# A nanobody against 6-carboxy-5,6,7,8-tetrahydropterin synthase

The starting design was a nanobody of 120 residues, modelled against bacterial 6-carboxy-5,6,7,8-tetrahydropterin synthase on a patch where strands, loops and helices meet. All structures and changes in binding described here were computed, and none was checked by measurement.

Target sequence: MLLVSKEFTFDAAHNLVKYHGKCEKLHGHTYKLVVTVAGEKDEEGMVIDFLELKRIVQEKVLNRLDHSYINEIIPQPSAENIAEWIWKQLETELHSERYFLYEIKVYETPTSYVTLKKNM

Starting design: EVQLVESGGGVVQPGGSLRLSCAASGFTFSTRRMYWYRQAAGIERELIASISSFGYPYYVDSVKGRFTISRDNSENTMYLQMNSLRAEDTGLYYCAALEFLYGGEATIYWGQGTLVTVSS

Numbering runs sequentially along each chain and follows no antibody scheme. In the binder's CDR1, Arg33 hydrogen bonded to the target backbone at Asn63, Arg64 and Asp66, and Tyr35 did so at His67 and Tyr69. In CDR2, Tyr56 and Tyr58 rested on the target's helical Asn63 and Arg64, while framework Tyr37 and Leu47 met target Glu72.

CDR3 lay along the target's strands. Its Leu98 touched target Ala13 and Ser68, its Phe100 covered the surface around target Ala12, and its Ile108 leaned on target Leu26. Binder Gly104 and Ala106 made backbone hydrogen bonds with target Gly28 and Leu26, respectively.

## Around the target's Leu26 and Tyr69

Trial 1 was Y35P/L98I: no appreciable change in predicted binding. Proline at binder position 35 gave up the tyrosine's hydrogen bonds and found no lasting contact. Binder Ile98 kept target Ser68 but exchanged Ala13 for Tyr69, and binder Tyr37 settled against target Glu72. Gains may have offset losses, and neither substitution was carried forward.

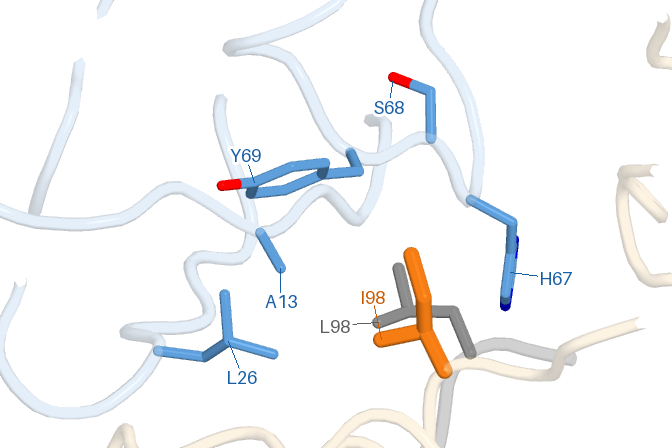
L98I beside target Ala13, Ser68 and Tyr69, with the old side chain in gray, the new one in orange and target residues in blue. The close-ups each come from a single predicted structure, whose polar contacts are dashed; the description keeps to bonds found in a majority of the models.

In trial 2, the I108W variant was predicted to perform far better against the target than the running best. Isoleucine had touched only target Leu26, whereas tryptophan reached Tyr69 as well. Binder Leu98 also gained contact with that tyrosine. The broad indole ring probably covered surface that the smaller side chain had left exposed. This variant became the running best.

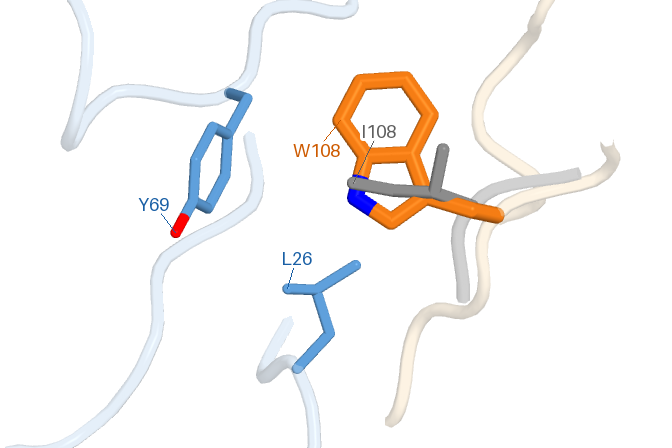
I108W with target Leu26 and Tyr69.

Trial 3 set A106P against the running best, and the prediction came out worse. Proline touched more of the target, adding Ala13, His27 and Gly28, but lost the backbone hydrogen bond to Leu26, as suits a residue with no amide hydrogen. Binder Phe100 and Gly104 also lost target Gly28, and binder Leu98 lost target Ser68, suggesting that the bulkier residue displaced the loop. Alanine was retained.

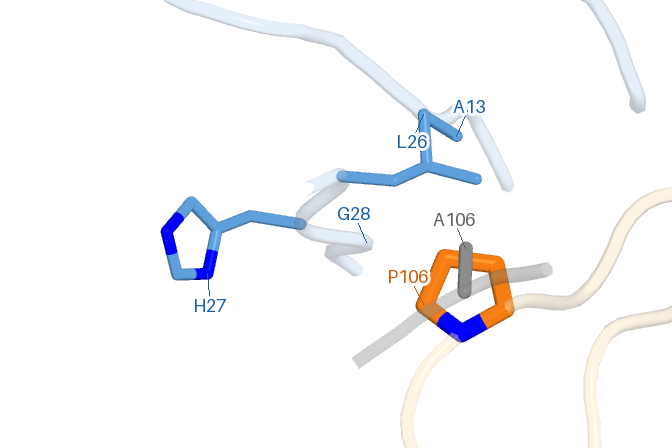
A106P with target Ala13, Leu26, His27 and Gly28.

## CDR1 and CDR2 at the target's helix

The Y56V variant of trial 4 was expected to bind on par with the running best. Valine rested against target Asn63 as tyrosine had, so this contact apparently needed no aromatic ring. The substitution was not kept.

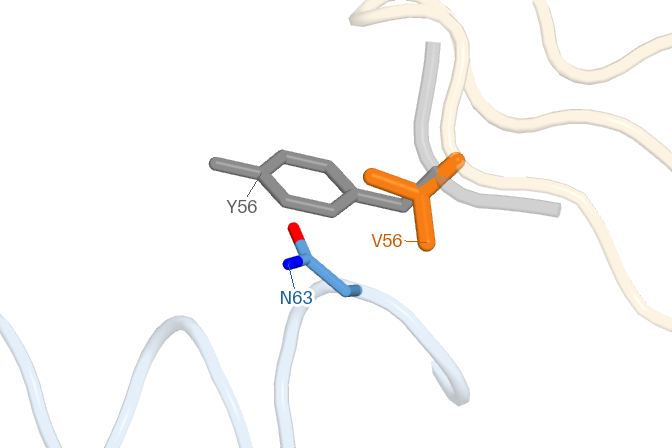
Y56V with target Asn63.

Trial 5 was R33H: a far worse binder in the prediction. Besides bonding to the target backbone, the binder's arginine had lain against target Arg64, His67 and Ser68, despite the like charge on Arg64. With histidine, the binder could not be placed reliably, leaving no new contacts to read. Arginine's long reach and its ability to donate hydrogen bonds to several carbonyls at once probably anchored the complex, and it stayed.

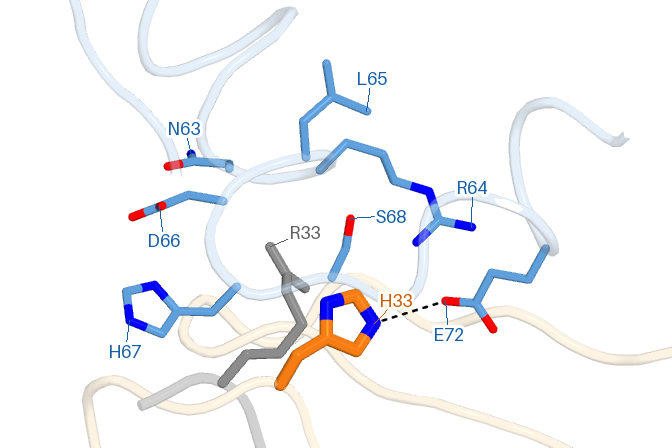
R33H with the target stretch from Asn63 to Ser68, and Glu72.

In trial 6, the Y35F/Y58D variant was computed to perform better than the running best. Without its hydroxyl, binder residue 35 lost its hydrogen bonds and lay against target Ser68 instead. Binder Asp58 kept the contact with target Arg64 and added a salt bridge to it. Binder Arg33 no longer had its charge close to that arginine, and binder Phe54 came to touch target Asn63. Opposite charges pair well, but the gain could not be assigned to either substitution alone. Both were carried forward.

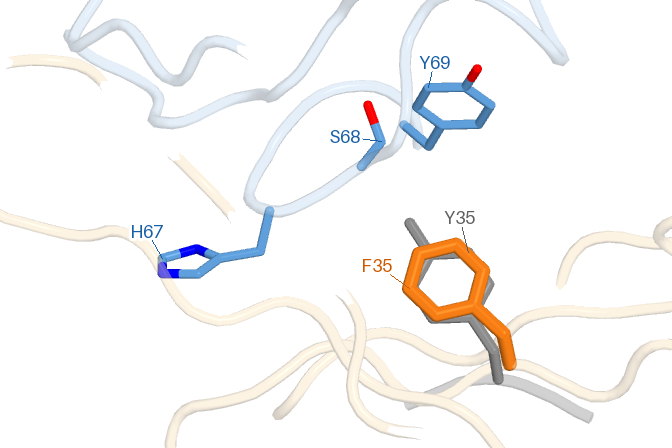
Y35F with target His67, Ser68 and Tyr69.

Trial 7 compared F54G with the new running best, and predicted binding improved. Phenylalanine had touched target Asn63, while glycine made no persistent contact, so the contacts did not explain the gain. Glycine may have let CDR2 take a more comfortable backbone shape. F54G joined the running best.

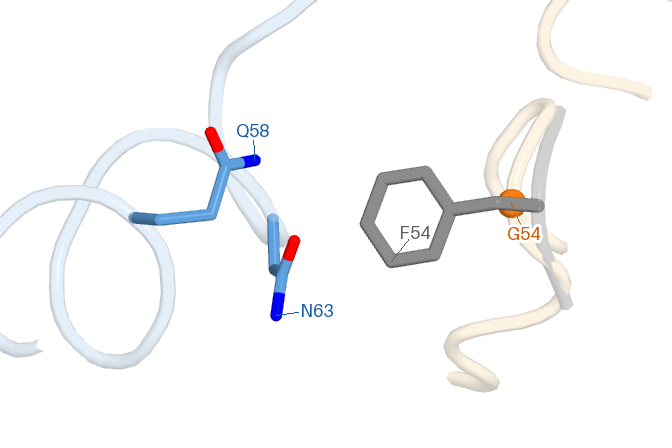
F54G with target Gln58 and Asn63.

## CDR3 along the target's strands

The A106N variant of trial 8 was expected to bind far more weakly than the running best. Asparagine preserved both the backbone hydrogen bond and the contact with target Leu26, and binder Tyr102 even gained a hydrogen bond to target Asp11. However, binder Leu98 came away from target Ala13 and Ser68, and binder Phe100 from target Gly28. As with proline, a residue larger than alanine seemed to unsettle its neighbours. It was discarded.

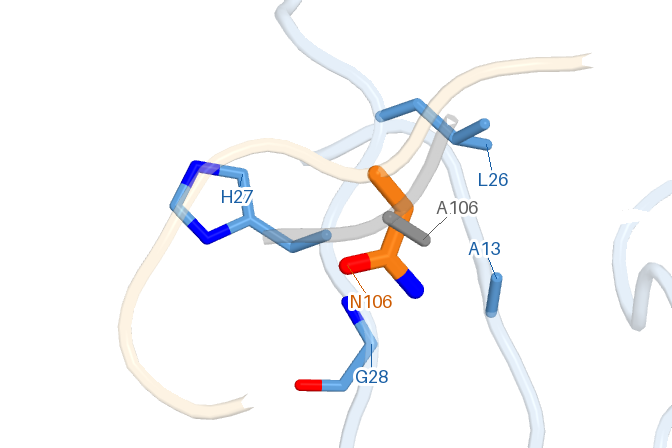
A106N with target Ala13, Leu26, His27 and Gly28.

Trial 9 was L98W: predicted binding stayed about the same. Leucine had touched target Ala13, Ser68 and Tyr69. Tryptophan left Tyr69 but spread to Asp11, Ala12, Leu26 and His67, hydrogen bonding to the backbone of His67 and Ser68. Meanwhile, binder Phe100 lost target Ala12, Ala13 and His67 and picked up His29. The two rings probably competed for one surface, so much of the new contact merely replaced the old. Leucine remained.

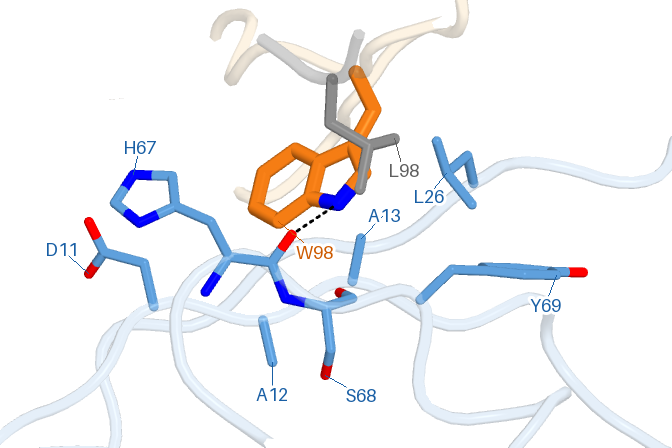
L98W with target Asp11 to Ala13, Leu26, and His67 to Tyr69.

In trial 10, the G104R/W108A variant was predicted to perform far worse than the running best. Binder Arg104 kept the backbone bond to target Gly28 and reached target Thr109. Binder Ala108 lost target Tyr69, though it formed a backbone bond with target Glu24. Binder Leu98 and Ala106 also stopped packing against target Ala13 and Leu26, respectively. A cost from removing the indole would fit trial 2, but the arginine's share was not isolated. Neither was kept.

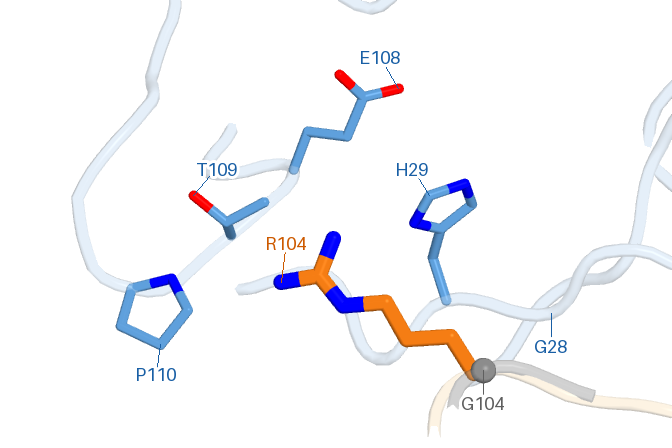
G104R with target Gly28, His29 and Thr109.

## Binder position 33 and the surrounding loops

Trial 11 weighed R33K/Y56R against the running best, with a far worse computed result. Lysine conserved the charge at binder position 33, yet held the target backbone only at Arg64, losing Asn63 and Asp66. Binder Tyr56 had by now been resting on target Asn63 and Arg64, and its replacement only grazed Glu59 and Asn63. Binder Phe35 lost target Ser68 as well. Charge alone apparently could not reproduce arginine's bonding, although either substitution could have caused the decline. Both were dropped.

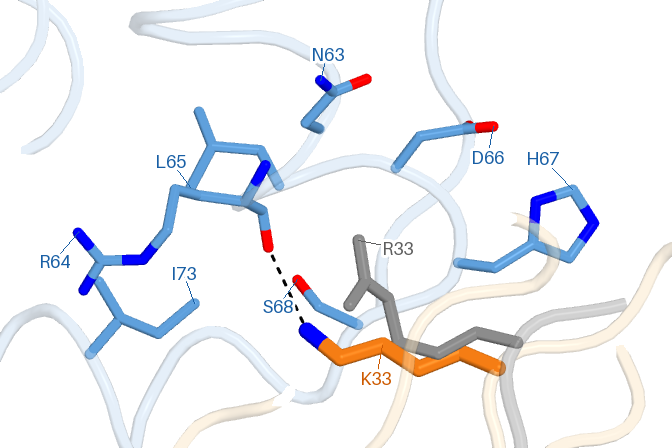
R33K with target Asn63 to Ser68, and Ile73.

The R33G/A106Y variant of trial 12 was expected to show far weaker binding than the running best. No dependable arrangement of the complex emerged. Glycine removed the side chain that had gripped the target backbone, while tyrosine put a large ring where alanine had fitted against target Leu26. Either might have been enough, and the running best stood.

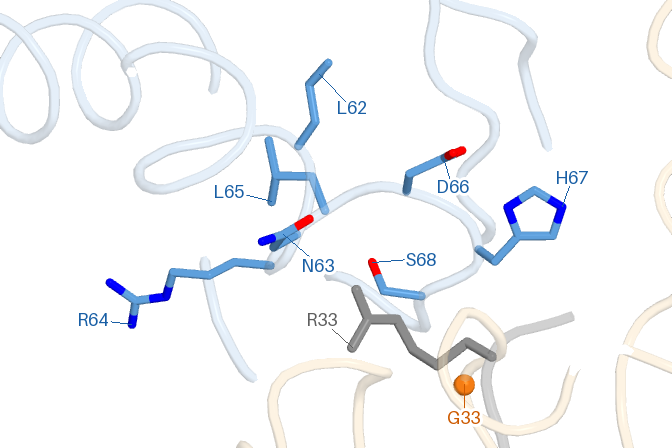
R33G with target Leu62 to Ser68.

Trial 13 was R33I/T107Y: a far worse predicted binder, again with no trustworthy placement. Isoleucine's side chain cannot donate the hydrogen bonds that arginine had supplied, whereas binder Thr107 had only brushed target Leu26. Together with trial 5, this made the lost arginine the likelier cause, without clearing the tyrosine. The pair was set aside.

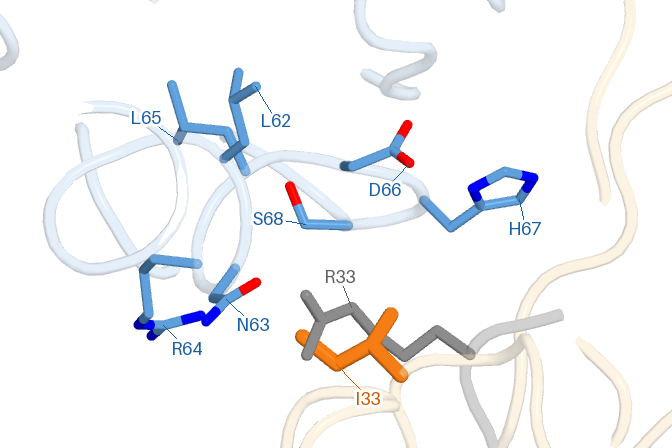
R33I with target Leu62 to Ser68.

In trial 14, the R33Y/A106W variant was modelled as performing far worse than the running best. Its position on the target was too uncertain to assign contacts. Tyrosine's hydroxyl was presumably a poor replacement for arginine's guanidinium group, and tryptophan may have crowded the alanine's site beside target Leu26. The effects could not be separated, and neither substitution was retained.

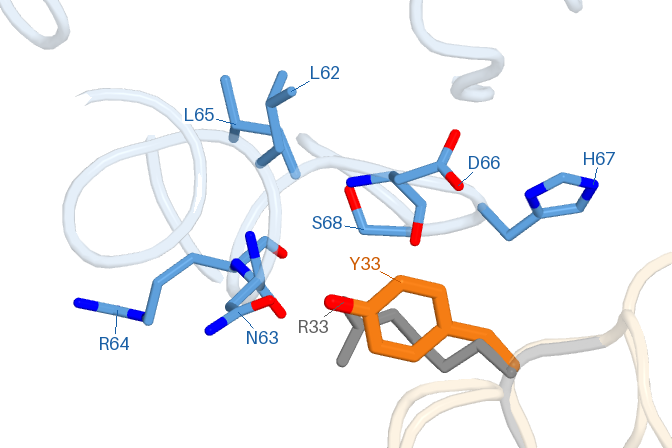
R33Y, with the variant laid onto the earlier design's pose, beside target Leu62 to Ser68.

## Around the target's Gly28 and Arg64

Trial 15 put Y56Q/F100Y against the running best, and the prediction was far worse. Binder Gln56 kept target Asn63 but lost Arg64. Binder Tyr100 still covered target Asp11, Ala12, Ala13 and Gly28, but lost His67. Burying a hydroxyl without a partner is costly and may have mattered here, though the glutamine could also have contributed. Both were left behind.

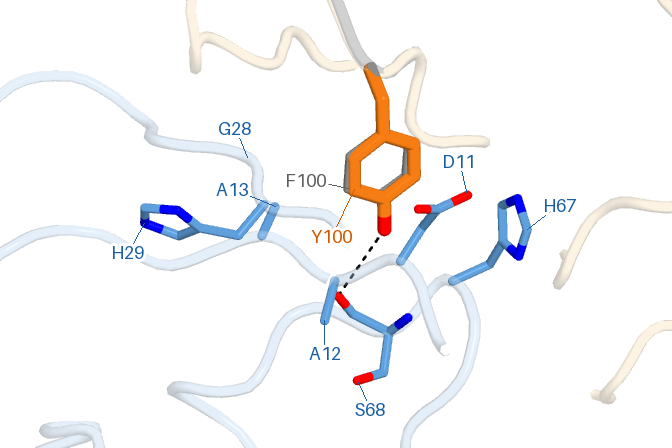
F100Y with target Asp11 to Ala13, Gly28 and His67.

The G104Y variant of trial 16 was expected to bind about as well as the running best. Tyrosine maintained glycine's backbone bond with target Gly28 and added contact with target His29 and Thr109. The position seemed to have room for a large side chain while gaining little from it. Glycine stayed.

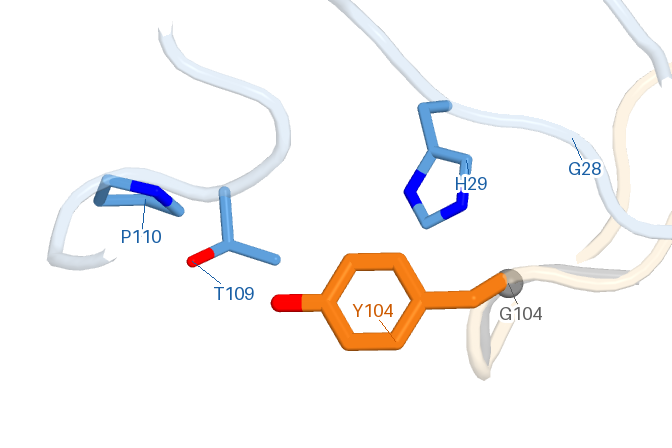
G104Y with target Gly28, His29, Thr109 and Pro110.

Trial 17 was D58F: essentially no change in predicted binding. The salt bridge with target Arg64 gave way to a ring lying against the same residue. Arginine can pair with either a carboxylate or an aromatic face, which may explain the tie and cautions against crediting trial 6 to the salt bridge alone. Aspartate was retained.

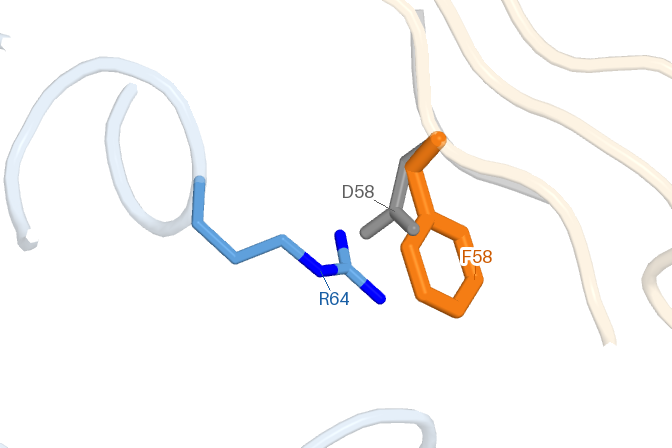
D58F with target Arg64.

## The interface as a whole

The best design overall came from trial 7 and carried Y35F/F54G/Y58D/I108W. It was predicted to bind far better than the starting design, and its interface was modelled with confidence.

Final design: EVQLVESGGGVVQPGGSLRLSCAASGFTFSTRRMFWYRQAAGIERELIASISSGGYPDYVDSVKGRFTISRDNSENTMYLQMNSLRAEDTGLYYCAALEFLYGGEATWYWGQGTLVTVSS

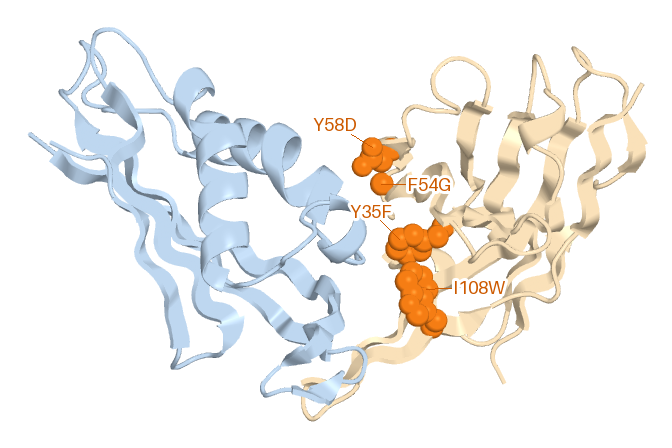
The whole final complex, with the target in pale blue, the binder in pale orange and the side chains that differ from the start as orange spheres.

The predictions favored a binder anchored by Arg33, bonding to the target backbone at Asn63, Arg64 and Asp66, and by a broad aromatic Trp108 against target Tyr69. They also favored a small Ala106 beside target Leu26, with the binder's hydrophobic Leu98 and Phe100 seated around target Ala13. Glycine was preferred to phenylalanine at binder position 54, and Phe35 with Asp58 was favored as a pair.

There was latitude on the binder for valine at 56, phenylalanine at 58, tryptophan at 98 and tyrosine at 104, none of which improved predicted binding. The predictions argued against replacing binder Arg33 or enlarging Ala106 and, less certainly because the substitutions came in pairs, against shrinking Trp108 to alanine or adding a hydroxyl to Phe100. Extra contacts at one position were not favored when they came at the expense of the neighbouring CDR3 residues.